Antibody Fv variants against an acyl-CoA thioester hydrolase

The target is acyl-CoA thioester hydrolase from Actinomycetes: MTTVYEFTPRYLEVDMQGVMFNGWYLTYVDEAMTHFIDTRGVPYSRWQELGVDVQLAHADLDWKAGIGFGDRVQVPVRTTRIGTKSFTLEFEFRRGEDVACAVSVVYVVVSADGSGSTAIPPEIAAAIG

The starting heavy and light chains, each numbered sequentially: VH: QVQLVQSGAEVKKPGASVKVSCKAFGYTFTEHYLHWVRQAPGQGLEWVGWIIPEIGQTNYAQKFQGRVTMTRDTSISTAYMELSRLRSDDTAVYYCARADDENISMEIWGQGTMVTVSS VL: DIQMTQSPSSVSASVGDRVTIACRASESIRSDLNWYQQRPGKAPQLLIYAASNLASGVPSRFSGSGSGTDFTLTINSLQPEDFATYYCQQDLFDPLTFGGGTKLEIK

This is the structural model for those sequences.
């Protein structure tokens, strides 16, 4: 169930304190999530084919340490909950064995036509499960 | 017409297991989530869990985790709920209910199966 | 888990009355709130889905409203067959959770 995304912060992402600015964490969460669904065989284009989309409903970030320019960051991603219309992914921003930020995101599946929330298609539930 | 038909009433002793069946008619069994909901005498409704019949994937309410197993046989359009290590407070009517595809509301309900646990 | 609080737990009313039942979620469930009717000795039946949409075959005297955390079921011009127990239920987040029920009785 664990997929690992990797990145190195770019110069413009590091703030005046020498660490990656808080807003970039969610940007990298989105990149890690995209990598996760790609690796599981249900890329975003497949969600569109199935007539669904995904929205963030809740995110909880716990910053434990800073991430600096040149740090090699690994982001393991795992599914911790699969519900009827929603699921939870957990992301750990790691520098080696140290967790710099722990993130939990609740996603809601919605109809692509904007009509509201809908059940997770079985193909997607199986892939991320 | 679309309906869910459940197995008959059961009387069990504490510590035993029960397996309730739910047979689907009039729709494509694999296209809808199936929920299990229970109701103790004189009490409200309590969600037990669901199964995705197409793939067999399940999700259970935490209080039943480790005691409930939901399965299905797609060749006969039938779902099953097995509850083990029965206690007297498991006495209830157990319902299966089919989800609506678009909004996952519990649109079609079985008639219910009374499970009585008594020493 | 999302706690669903229904009020009142029971209500006495007469045929022709207007009855309102409240349901509150412990955190936002957007519009993902269903209402069920359960007559004595029968399985529940879906009345309202997605807060305000009537299920097939449900009389127009039933209506639902609300979003976020606060929801209402209204029965206009109560009929004899409406004396039952009513449950709200959220389906946005697992575990799916029901309110405690509201028993509607003849006055």
């Amino acid at each position: 169930m664990t997929t690992v995304y990797e990145f190195t912060p770019r110069y413009l992402e590091v703030d005046m304190q020498g660490v990656m600015f808080n807003g970039w964490y969610l940007t990298y969460v989105d990149e890690a999530m995209t990598h996760f669904i790609d690796t599981r065989g249900v890329p975003y284009s497949r969600w569109q084919e199935l007539g669904v989309d995904v929205q963030l409903a809740h995110a909880d970030l716990d910053w434990k340490a800073g991430i600096g320019f040149g740090d090699r960051v690994q982001v393991p991603v795992r599914t911790t909950r699969i519900g009827t219309k929603s699921f939870t992914l957990e992301f750990e921003f790691r520098r080696g064995e140290d967790v710099a930020c722990a993130v939990s995101v609740v996603y809601v599946v919605v109809s692509a036509d904007g009509s509201g929330s809908t059940a997770i298609p079985p193909e997607i539930a199986a892939a991320i499960g | 017409q679309v309906q869910l038909v459940q197995s008959g009433a059961e009387v069990k002793k504490p510590g035993a297991s029960v397996k309730v069946s739910c047979k689907a008619f009039g729709y494509t069994f694999t296209e809808h989530y199936l929920h299990w909901v229970r109701q103790a005498p004189g009490q409200g409704l309590e969600w037990v869990g669901w199964i995705i019949p197409e793939i067999g994937q399940t999700n259970y309410a935490q209080k039943f985790q480790g005691r409930v197993t939901m399965t299905r046989d797609t060749s006969i359009s039938t779902a099953y709920m097995e509850l083990s290590r029965l206690r007297s407070d498991d006495t209830a009517v157990y319902y299966c209910a089919r989800a609506d595809d678009e909004n996952i509301s519990m649109e079609i309900w079985g008639q219910g199966t009374m499970v009585t646990v008594s020493s | 888990d999302i706690q669903m609080t229904q009020s009142p737990s029971s209500v006495s009313a007469s045929v022709g009355d207007r009855v309102t039942i409240a349901c509150r979620a412990s955190e936002s469930i957007r519009s993902d709130l269903n209402w069920y009717q359960q007559r004595p000795g029968k399985a529940p039946q879906l009345l309202i889905y997605a807060a305000s949409n009537l299920a097939s075959g449900v009389p127009s005297r039933f209506s639902g409203s609300g979003s976020g955390t606060d929801f209402t079921l209204t029965i206009n011009s109560l009929q004899p067959e409406d004396f039952a127990t009513y449950y709200c239920q959220q389906d946005l987040f697992d575990p799916l959770t029901f309110g405690g029920g509201t028993k509607l009785e003849i006055k």

All structures and binding outcomes here come from computation, and none has been measured.

Is binding tighter or looser after changing heavy isoleucine 55 to tyrosine?

Prediction: Tighter. In CDR-H2, isoleucine rests against target Pro122 and Ala126. Tyrosine keeps both contacts and reaches target Glu123, so its broad ring probably covers this helix better. Heavy Tyr33 and Trp50 also gain packing, though light Phe93 loses some. This candidate becomes the parent sequence, on which further replacements are made.

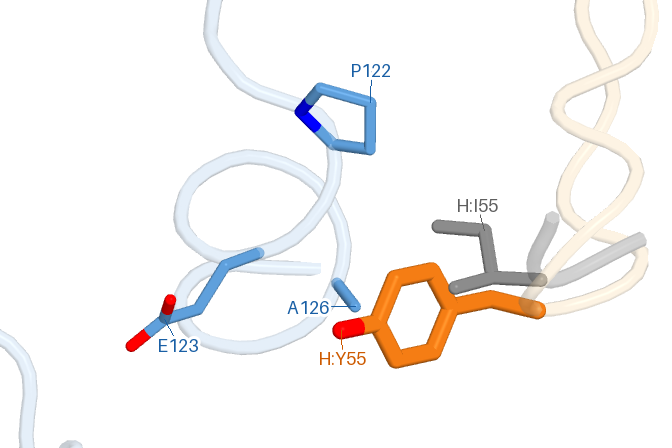
Heavy isoleucine 55 (gray) to tyrosine (orange), with target Pro122, Glu123 and Ala126 (blue). Dashes in these pictures mark polar contacts in a single prediction; the description keeps to bonds found in a majority of the models.

What happens to binding on changing heavy glutamine 57 to asparagine?

Prediction: It stays about the same. This CDR-H2 glutamine hydrogen-bonds to the backbone of target Ala125 and Ala126, which the shorter asparagine hardly reaches. Those bonds apparently contribute little. The parent sequence is kept.

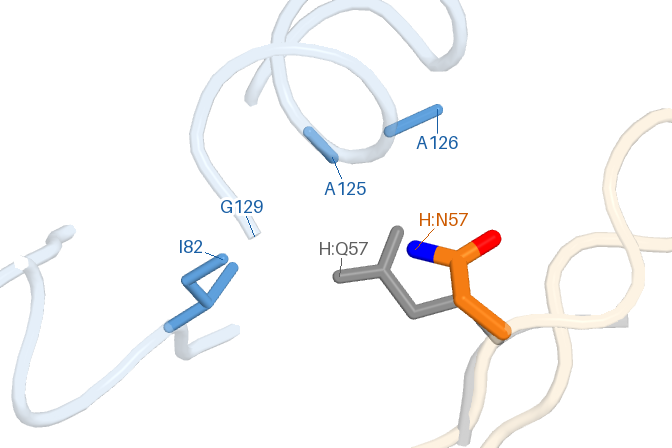
Heavy glutamine 57 to asparagine, with target Ile82, Ala125, Ala126 and Gly129.

Would heavy glutamine 57 to methionine, together with light phenylalanine 93 to leucine, help engage the target?

Prediction: No, the pair should hinder engagement. Methionine trades the backbone hydrogen bonds for packing against target Ile82, still touching Ala125. In CDR-L3, leucine only grazes target Ser86, where phenylalanine sits snugly. Losing the ring may be the cost, but the two effects cannot be separated here. Neither replacement is kept.

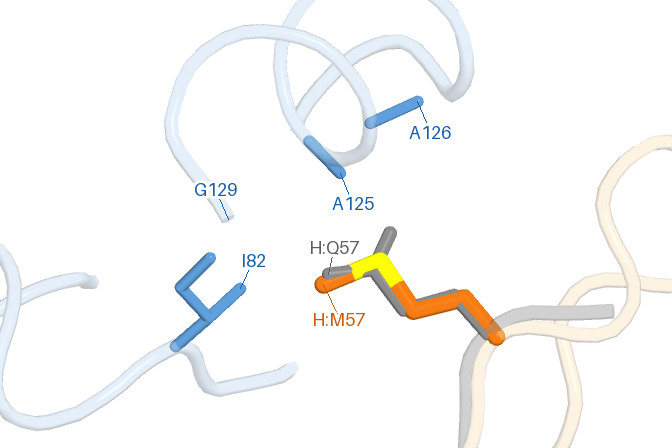
Heavy glutamine 57 to methionine, with target Ile82, Ala125, Ala126 and Gly129.

Does changing light aspartate 91 to proline damage binding?

Prediction: It does, severely. This CDR-L3 aspartate forms a salt bridge with target Lys85, and with proline no reliable bound arrangement emerges. Proline removes the charge and restricts the backbone, either of which could be responsible. The parent sequence stands.

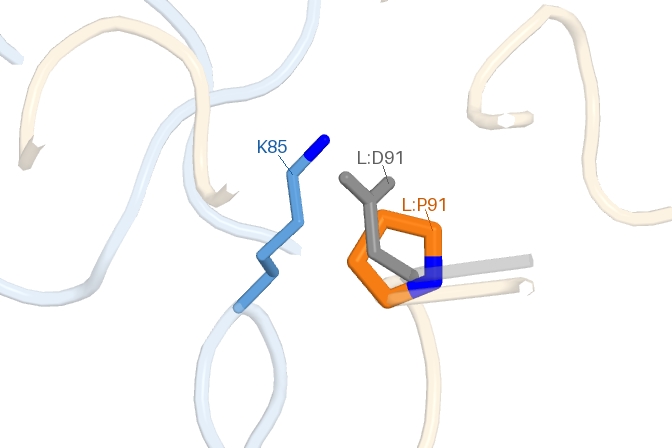
Light aspartate 91 to proline, with target Lys85.

What is the binding outcome of heavy glutamate 102 to lysine plus light leucine 96 to aspartate?

Prediction: An improvement. In CDR-H3, position 102 loses its backbone hydrogen bond to target Thr118, while position 96 in CDR-L3 only brushes target Thr84 before and after. Nearby, light Leu92 gains contacts with target Lys85 and Ser86, but hydrogen bonds to Thr84 are lost. These mixed shifts do not clearly explain the gain. Both replacements enter the parent sequence.

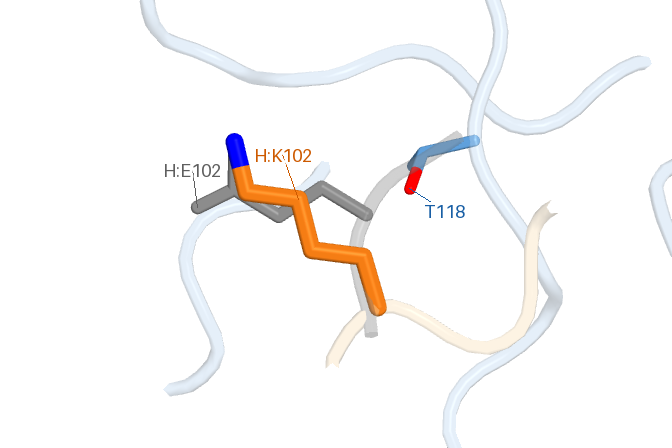
Heavy glutamate 102 to lysine, with target Thr118.

Is binding compromised by heavy lysine 102 to aspartate with light phenylalanine 93 to asparagine?

Prediction: Yes, badly, and the antibody can no longer be placed with confidence. The lysine has little target contact, whereas the phenylalanine lies against target Ala57 and Val106. A small polar asparagine plausibly suits that nonpolar patch poorly, though the charge reversal may also matter. Both are discarded.

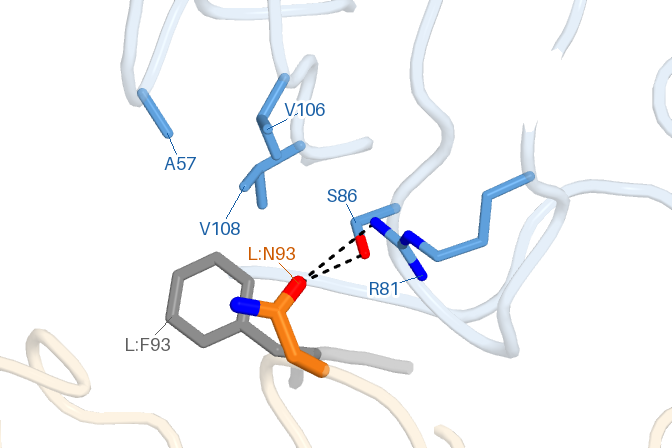
Light phenylalanine 93 to asparagine, with target Ala57, Ser86, Val106 and Val108.

Tighter or looser after heavy tyrosine 55 to arginine and light aspartate 94 to glutamine?

Prediction: Much looser. Arginine gives up tyrosine's packing along the target helix and merely skims Ala126. In CDR-L3, neutral glutamine still meets target Gly83 but loses aspartate's salt bridge to Arg81. Either loss could contribute, and the parent sequence is unchanged.

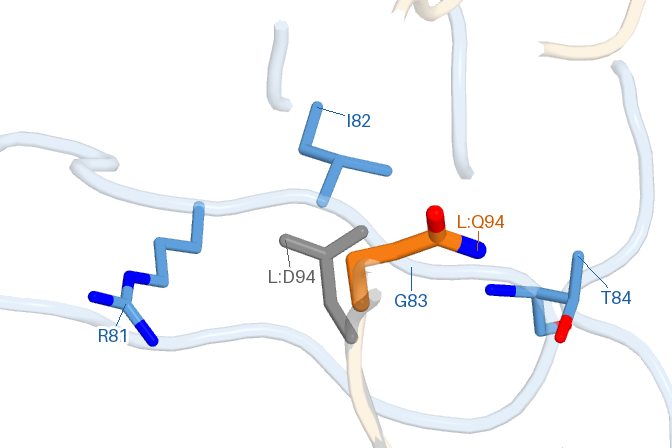
Light aspartate 94 to glutamine, with target Arg81, Ile82, Gly83 and Thr84.

Suppose heavy glutamine 57 goes to methionine and light aspartate 94 to serine. What happens to binding?

Prediction: It increases. Glutamine contacts target Ala126, whereas methionine settles against Ile82 and Ala125, nonpolar partners that should suit it. Serine gives up the salt bridge to target Arg81 but packs against that residue and makes a backbone hydrogen bond to it. Neither replacement can take sole credit, and both carry forward.

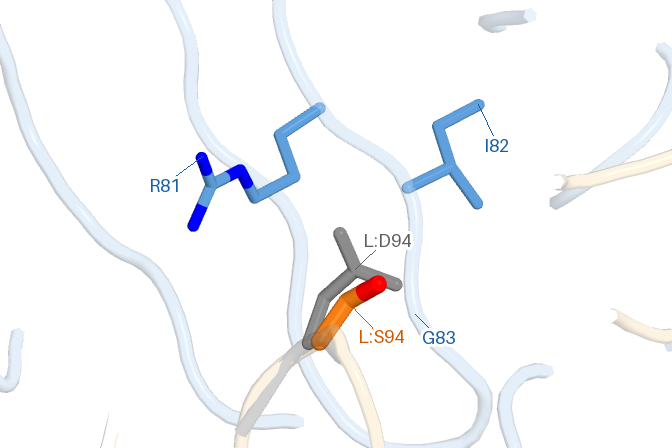
Light aspartate 94 to serine, with target Arg81, Ile82 and Gly83.

Would you expect heavy tyrosine 55 to serine plus light aspartate 91 to arginine to help engagement?

Prediction: No, they should hinder it greatly, and no dependable complex emerges. Serine is probably too small to cover target Pro122, Glu123 and Ala126 as tyrosine does. Arginine puts a positive charge where aspartate pairs with target Lys85, likely repelling it. The candidate is dropped.

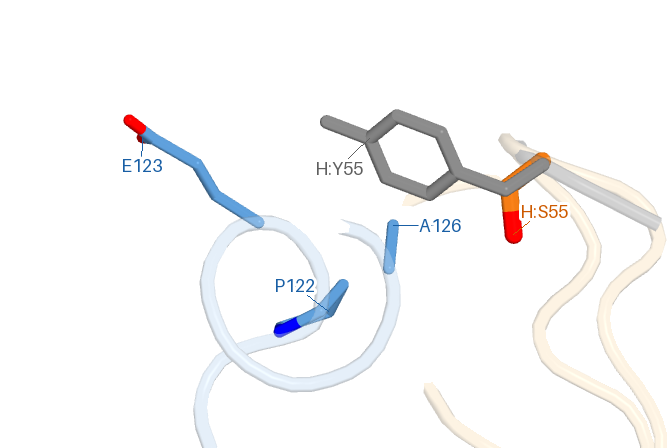
Heavy tyrosine 55 to serine, with target Pro122, Glu123 and Ala126.

Does heavy glutamate 107 to glycine, combined with light phenylalanine 93 to isoleucine, damage binding?

Prediction: It does; binding suffers greatly. Isoleucine scarcely reaches target Ser86 and Val106, both covered by phenylalanine. Heavy position 107 has no lasting target contact either way, but glycine might loosen CDR-H3 and add an indirect cost. The parent sequence stays.

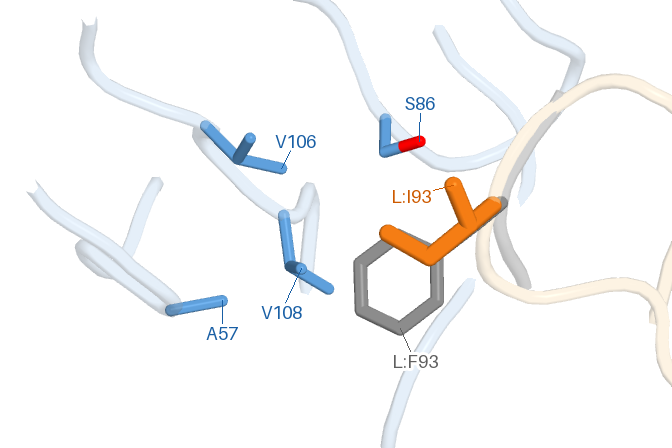
Light phenylalanine 93 to isoleucine, with target Ala57, Ser86, Val106 and Val108.

What comes of heavy tyrosine 33 to arginine together with heavy methionine 57 to phenylalanine?

Prediction: A reduction in binding. In CDR-H1, arginine preserves the hydrogen bond to the backbone of target Ile120 but loses tyrosine's packing against Thr84 and Pro122. Phenylalanine keeps methionine's partners and adds target Ala126 and Gly129. Either that reach fails to offset the lost tyrosine, or the ring itself fits poorly. Neither is retained.

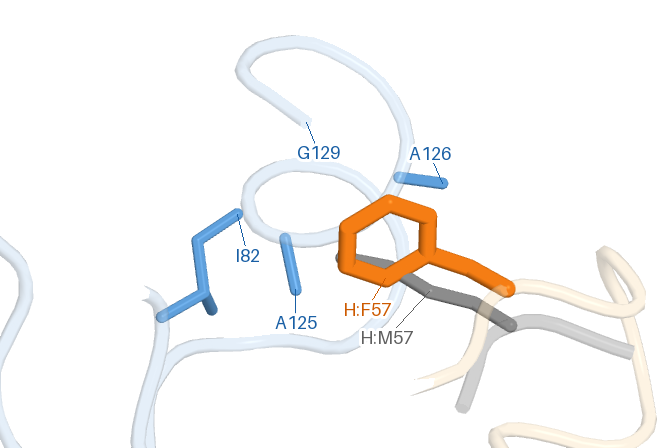
Heavy methionine 57 to phenylalanine, with target Ile82, Ala125, Ala126 and Gly129.

Do heavy isoleucine 104 to alanine and light serine 94 to aspartate compromise binding?

Prediction: They don't; they strengthen it. The CDR-H3 isoleucine has no consistent target contact in the parent sequence, while the smaller alanine tucks against target Lys85. Aspartate recovers the salt bridge to target Arg81 and the contact with Gly83, keeping the backbone hydrogen bond. Both may help, and both join the parent sequence.

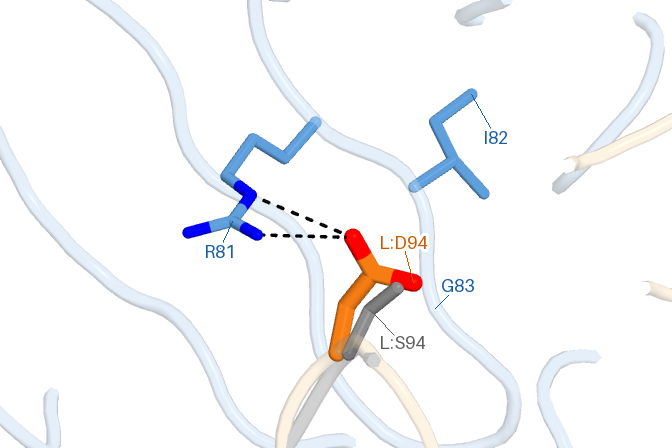
Light serine 94 to aspartate, with target Arg81, Ile82 and Gly83.

Is binding tighter or looser after light aspartate 96 to leucine?

Prediction: Looser. Both residues only graze target Thr84. With leucine, light Asp94 gains hydrogen bonds to Thr84, but target Arg81 loses its backbone hydrogen bond from that aspartate and its salt bridge with light Asp1. Aspartate at 96 may therefore act indirectly, through the arrangement around Arg81. It stays in the parent sequence.

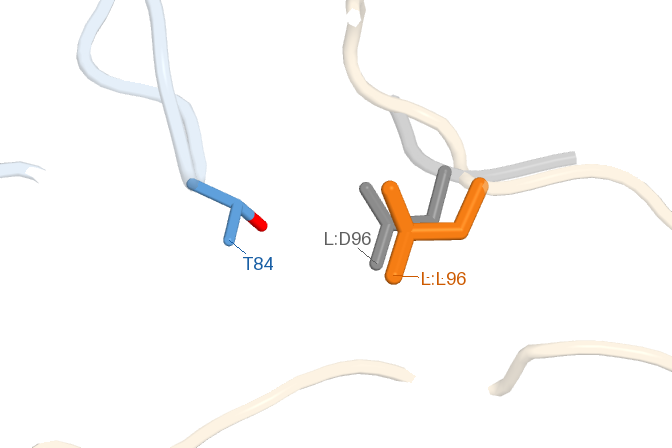
Light aspartate 96 to leucine, with target Thr84.

How does binding respond to heavy methionine 57 to valine with light phenylalanine 93 to isoleucine?

Prediction: It decreases. Valine meets target Ala126 instead of Ile82 and Ala125, and isoleucine loses the ring's close fit against target Ala57 and Val106. Both branched side chains may be too short, though their shares of the loss are unknown. The candidate is set aside.

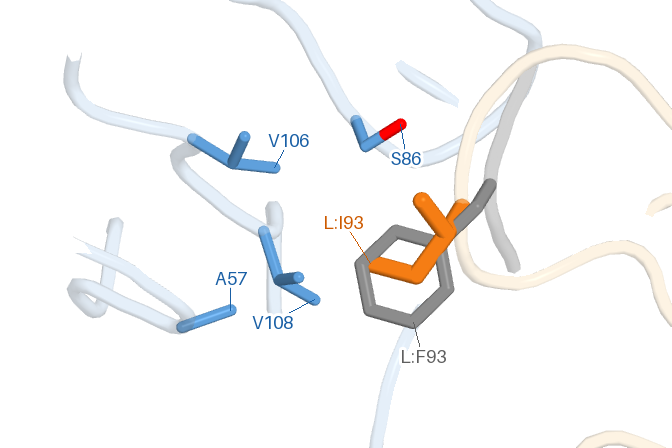
Light phenylalanine 93 to isoleucine, with target Ala57, Ser86, Val106 and Val108.

Would heavy alanine 104 to phenylalanine help the antibody engage its target?

Prediction: No, it should hinder engagement greatly. The ring contacts target Thr84 and Ala119 instead of Lys85. Its bulk probably disturbs the fit around that lysine, despite the new contacts. Alanine stays.

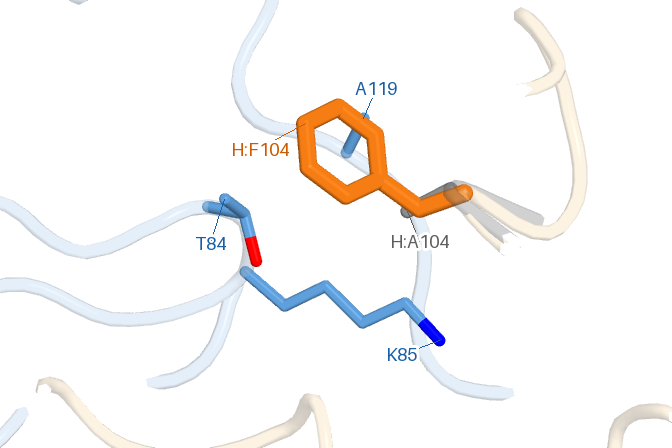
Heavy alanine 104 to phenylalanine, with target Thr84, Lys85 and Ala119.

The best design overall carries heavy Tyr55, Met57, Lys102 and Ala104 and light Asp96, with light position 94 back at its starting aspartate. It is predicted to bind far better than the start.

Its sequence is: VH: QVQLVQSGAEVKKPGASVKVSCKAFGYTFTEHYLHWVRQAPGQGLEWVGWIIPEYGMTNYAQKFQGRVTMTRDTSISTAYMELSRLRSDDTAVYYCARADDKNASMEIWGQGTMVTVSS VL: DIQMTQSPSSVSASVGDRVTIACRASESIRSDLNWYQQRPGKAPQLLIYAASNLASGVPSRFSGSGSGTDFTLTINSLQPEDFATYYCQQDLFDPDTFGGGTKLEIK

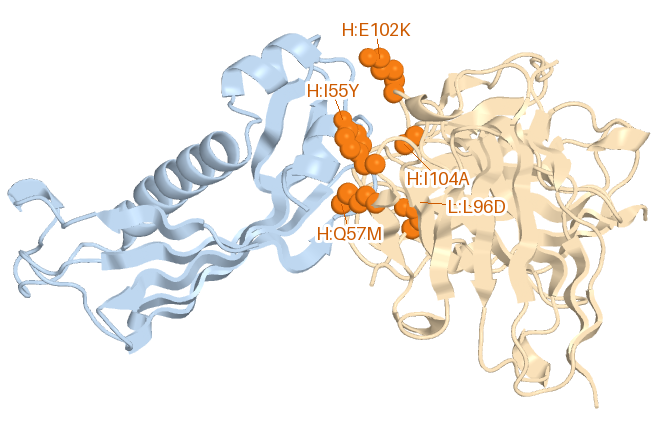
The final complex, with the target pale blue, the antibody pale orange and side chains that differ from the start as orange spheres.

What does this target want from a binder?

The predictions favor acidic partners for its basic residues: light Asp32 and Asp91 for target Lys85, and light Asp1 and Asp94 for target Arg81, although serine at light 94 also appears in an improved candidate. Aspartate is preferred to leucine at light 96 despite little direct contact.

They also favor aromatic and nonpolar packing: heavy Tyr33 and Tyr55 around target Pro122, heavy Met57 against target Ile82 and Ala125, and light Phe93 against target Ala57 and Val106. Every candidate that replaces light Phe93 fares worse, though each has a second replacement. Heavy position 104 appears to suit a small side chain, and heavy Lys102 bonds through its backbone, leaving its side-chain needs unsettled.

The modelled results argue against proline at light 91 and phenylalanine at heavy 104. Less certainly, since the evidence comes from paired replacements, they also argue against a positive charge at light 91 and against giving up the rings at heavy 33, heavy 55 or light 93.